An exposed β-strand poses two chemical problems for a binder: its backbone needs hydrogen-bond partners, and the mix of oily and charged side chains around it needs a matching surface. The target here, an acid phosphatase from flowering plants (Mesangiospermae), offered such a site to a 71-residue minibinder.

Target sequence: MPYKESGSTSNLYYSFEVASTHVIMLGSYIDFDAHTQQYTWLQSDLGKIDRKRTPWVIALLHAPWYNTNEAHQGEGEDIRQAMEELLYQARVDLVFAGHVHAYERFTRIFDNKTDSCGPLYVTIGDGGNREGLTLKFKKPPSPLSLYQEPSFGHGRLRIVNETHAHWSWHRSNDTDTFVADGVLD

Starting binder: MPPQVIIDIEVRRNANGEVVIAALTLRVPDENGSVSRRLPVDVPGSPEARAELERRIEEVRREVEELLRRR

All structures were predicted, and every ranking was computed from those models rather than measured.

At the start, the binder's first strand made backbone hydrogen bonds from I7, I9 and V11 to target I159, L157 and G155. Its second strand, a loop and a helix lay against target Y14, F16, V18, L60 and A97. Below, target residues are always marked as such, and all others belong to the binder. Each mutant was made from the best design so far, called the parent.

I7P+G45S+S46T ranked better than the starting design. In the first strand, P7 kept the contact with target A19 and the backbone hydrogen bond to target I159, and now also packed against the latter. Proline lacks an amide hydrogen, but its carbonyl can still accept a bond. In the loop, S45 settled against target N11 and Y14, which glycine had only grazed, while position 46 made no lasting contact. No single mutation could be credited, and all three passed into the new parent.

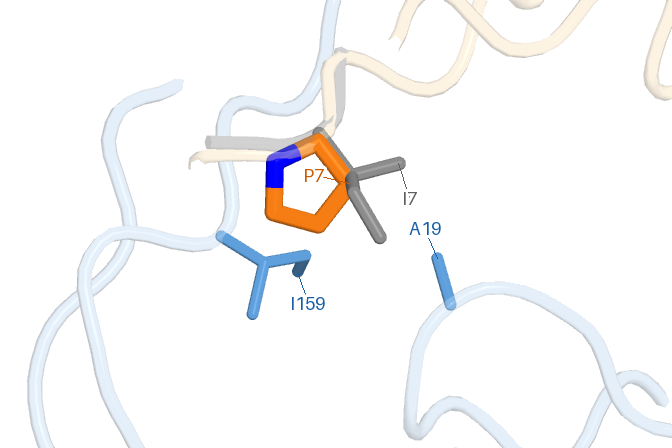
I7P beside target A19 and I159, with the old side chain in gray, the new one in orange and target residues in blue. In every panel, a dashed line is a polar contact in that particular model; the description keeps to bonds found in a majority of the models.

R13H+L24K ranked far worse. In the first strand, R13 had hydrogen-bonded to target H101 and rested on target I124 and D126, whereas the shorter histidine engaged target G125 instead. In the second strand, lysine gave up leucine's hydrophobic contact with target V18. Either loss could have mattered.

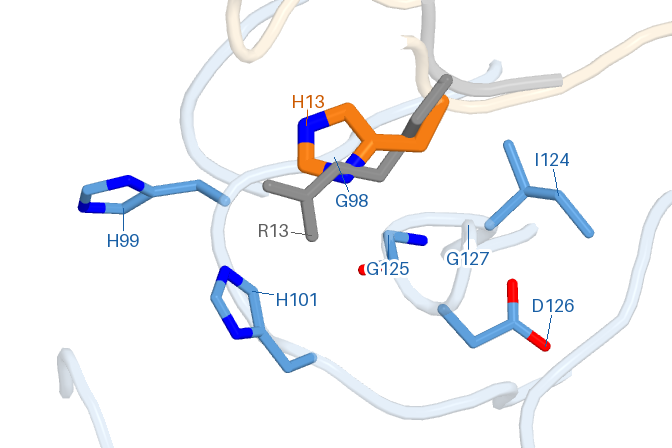
R13H near target H101, I124, G125 and D126.

With P44L, the design ranked worse. The loop proline had touched both target Y14 and F16, but leucine reached only the latter, and I57 in the helix lost target V18. Proline's rigid ring probably shaped the loop to fit the aromatic pair.

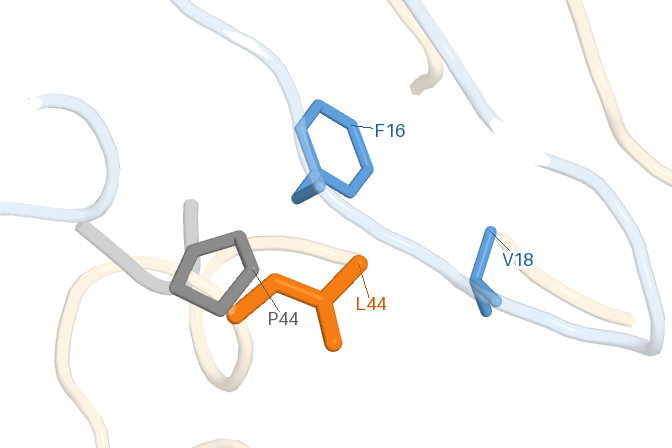
P44L near target F16 and V18, with the old binder laid onto the new pose.

The mutant L24F+R27Y+S45L ranked far worse, and its position on the target could not be predicted reliably. It removed a possible repulsion between R27 and target R158, but put larger side chains where L24 had met target V18 and S45 had met target N11 and Y14. Crowding was plausible, though no dependable contacts were available to show it.

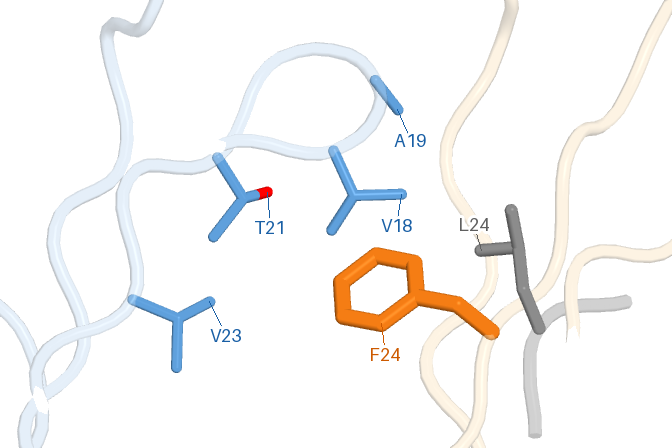
L24F with target V18, A19, T21 and V23.

D8E ranked better and became the parent. Aspartate in the first strand had formed a salt bridge with target R158. Glutamate, one methylene longer, lay against both target R156 and R158 without that bridge, while I9 lost its packing against target I159. Reaching both arginines may have been worth more than a single ion pair.

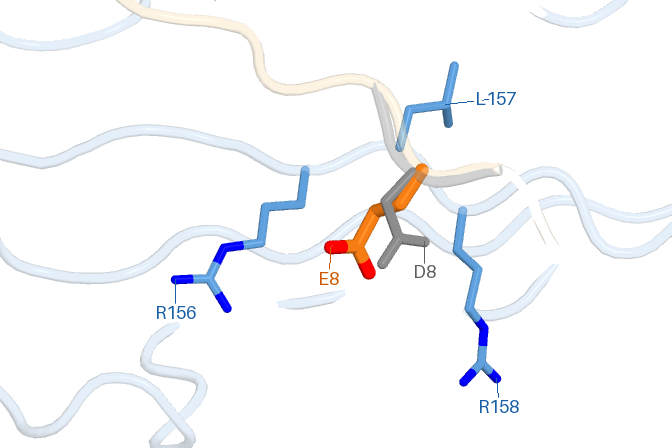
D8E alongside target R156, L157 and R158.

R50L, in the helix, ranked worse. Both side chains touched target F16, and V19 even gained a contact with target L60, so the contacts did not explain the decline.

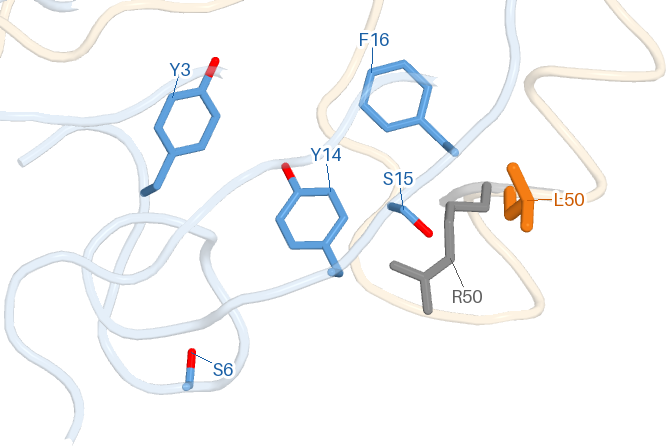
R50L among target Y3, S6, Y14 and F16.

Combining P7I+S45D gave a far worse rank. Isoleucine kept the backbone hydrogen bond to target I159 but no longer packed against it, aspartate let go of target Y14, and E8 lost target R156. A carboxylate is costly to strip of water beside an aromatic ring, although its effect could not be separated from the reversion at position 7.

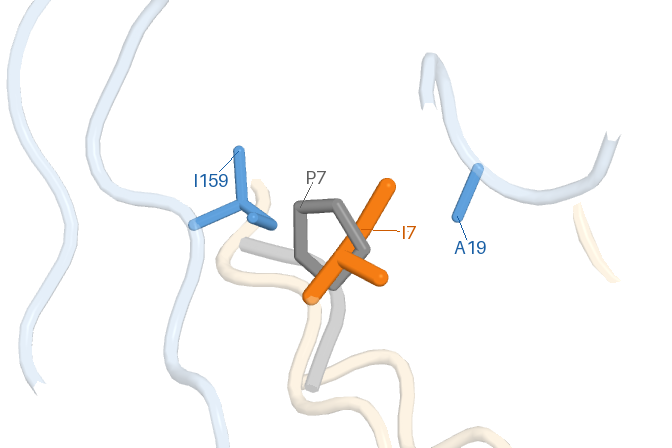
P7I next to target A19 and I159.

R50P ranked worse than the parent. Proline only brushed target F16, where arginine had made steady contact, and P44 lost that ring too. Proline can distort a helix, but since leucine had also fallen short, arginine's length or charge may have been what counted.

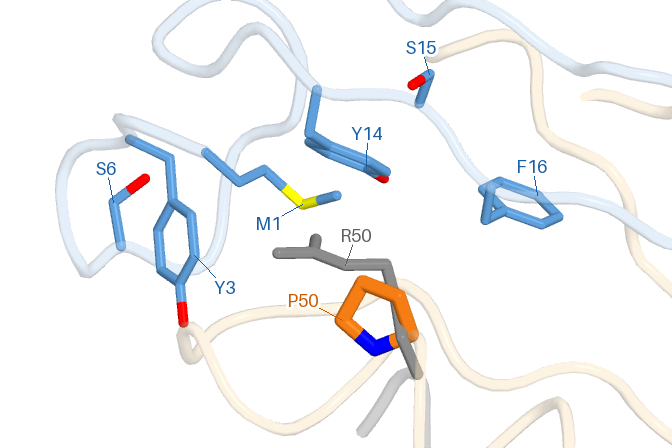
R50P with target Y3, S6, Y14 and F16.

The single mutation I21A ranked far worse. From the second strand, isoleucine had reached into a hydrophobic cluster of target F16, V23 and L60. With only a methyl group there, no trustworthy binding mode emerged, suggesting that this nonpolar bulk anchored the modelled complex.

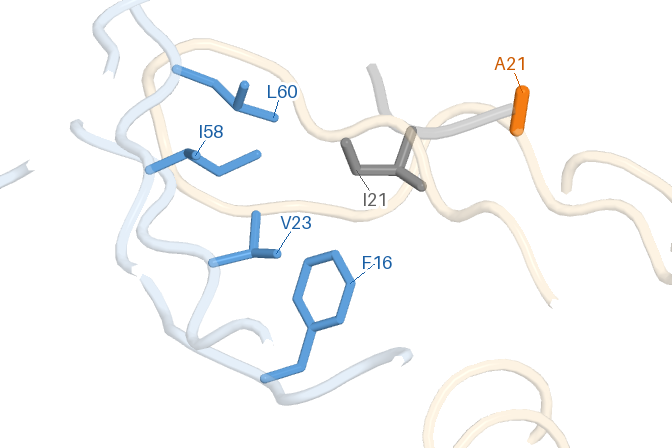
I21A laid onto the parent's pose, with target F16, V23, I58 and L60.

P44E ranked worse. Glutamate held neither of proline's contacts with target Y14 and F16. A charged replacement had now fallen behind as well as an oily one, which pointed to proline's shape more than to hydrophobicity alone.

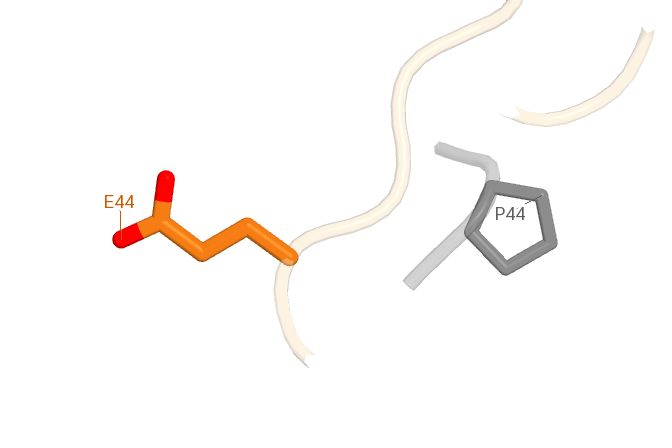
P44E with the old binder laid onto the new pose and no target residue near enough to draw.

The pair P44V+I57R also ranked worse. Valine lost both aromatic contacts in the loop, and arginine traded isoleucine's packing against target V18 for a glancing touch on target A19. L53 also came away from target F16. Both mutations appeared to uncover the same hydrophobic surface, with their shares of the cost unknown.

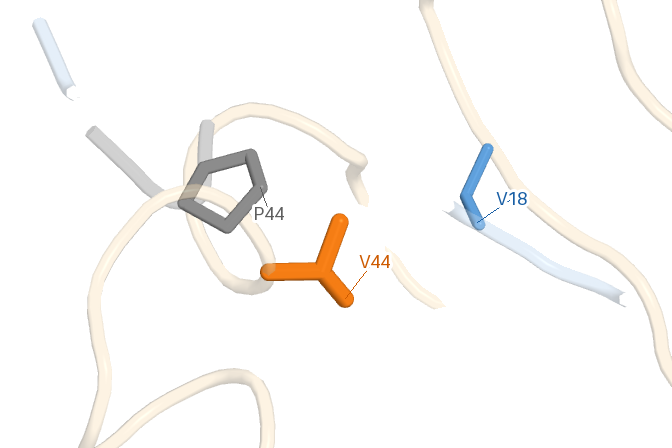
P44V and target V18, with the old binder laid onto the new pose.

For L53I, the rank was worse. Leucine in the helix had rested on target F16, whereas its isomer made no persistent contact, though R50 picked up target Y14. Branching closer to the backbone probably left the same volume in a less useful place.

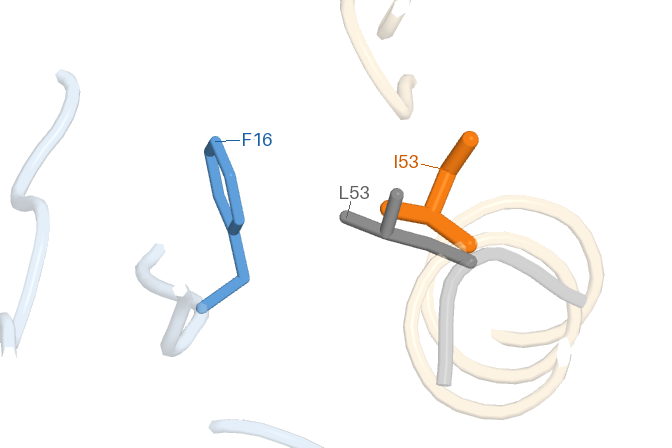
L53I beside target F16.

E10D+I21K ranked far worse and left the binder's placement uncertain. It shortened the side chain that had lain against target H154 and put a charge where isoleucine had met target F16, V23 and L60. Given the alanine result, losing I21 was a likely cause, but E10D was never tested alone.

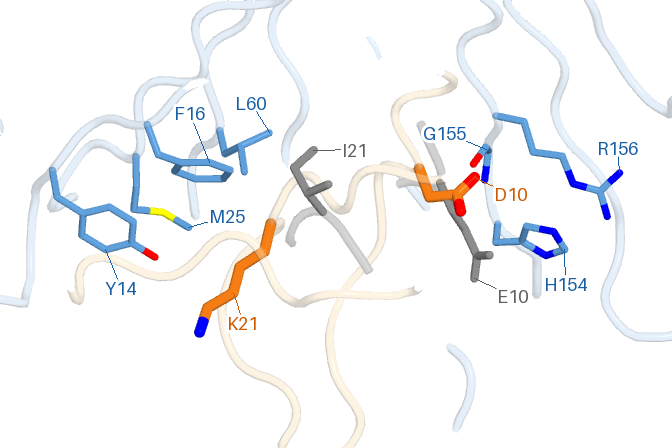
E10D+I21K laid onto the parent's pose, with target F16, M25, L60, H154 and R156.

E8D+L26I+S45D likewise ranked far worse. The shorter D8 kept target R158 but lost target R156, consistent with the earlier preference for glutamate. Position 26 had no regular partner before or after, and D45 this time stayed against target Y14. Elsewhere, I21 lost target F16 and L24 lost target V18, so the combination may have loosened the second strand's fit.

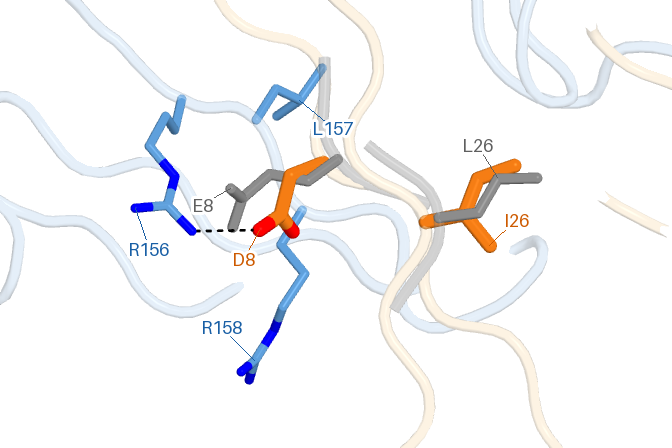
E8D and L26I, shown with target R156, L157 and R158.

E54R+L67E ranked better, and both helix mutations were kept. R54 reached target Y3, where glutamate had made no stable contact, while position 67 remained out of the interface. Nearby, R50 gained a salt bridge with target E5 and a contact with target S6. Arginine suits aromatic rings, and the charge reversal may have eased the approach to target E5, but neither mutation was isolated.

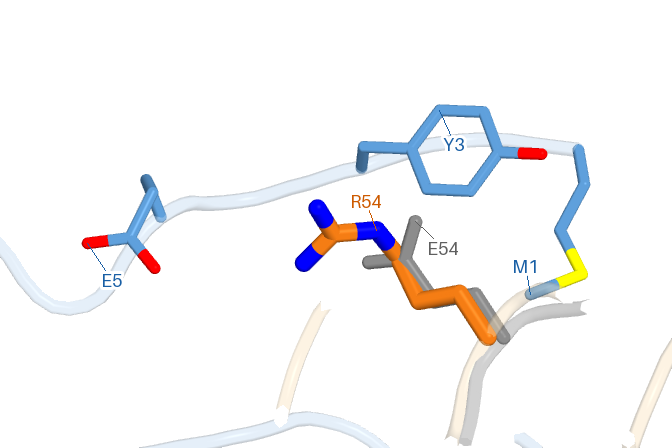
E54R near target M1, Y3 and E5.

That mutant was the best overall. It carried I7P+D8E+G45S+S46T+E54R+L67E, ranked far better than the start and had a confidently predicted interface.

Final binder: MPPQVIPEIEVRRNANGEVVIAALTLRVPDENGSVSRRLPVDVPSTPEARAELRRRIEEVRREVEEELRRR

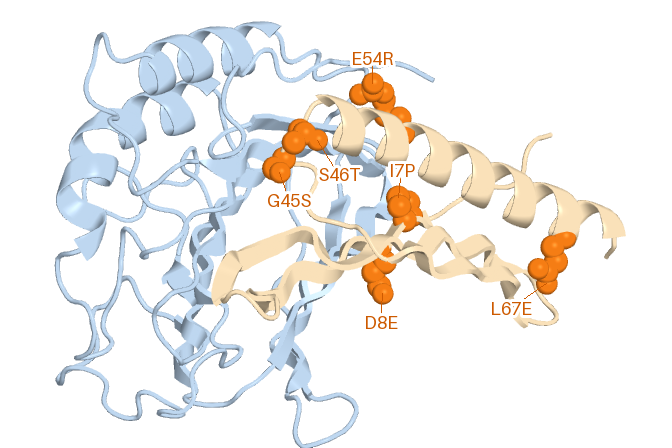
The whole final complex, with the target in pale blue, the binder in pale orange and side chains changed from the start as orange spheres.

Against this target, the predictions favored a strand paired through binder positions 7, 9 and 11 with target I159, L157 and G155. Glutamate at 8 spanned target R156 and R158, and the best design also kept P7 and had R13 reaching target H101. Beside that strand, they favored closely fitted nonpolar side chains: isoleucine at 21 for target F16, V23 and L60, proline at 44 for target Y14 and F16, and leucine at 53 for target F16. Arginine was preferred at 50. Support for L24 and I57 on target V18, a small neutral S45 on target Y14, and R54 on target Y3 came only from combined mutations, as did that for P7 and R13. The changes to avoid, by these predictions, were shrinking or charging the hydrophobic contacts, replacing the loop proline, and moving the branch point of a side chain that already fitted.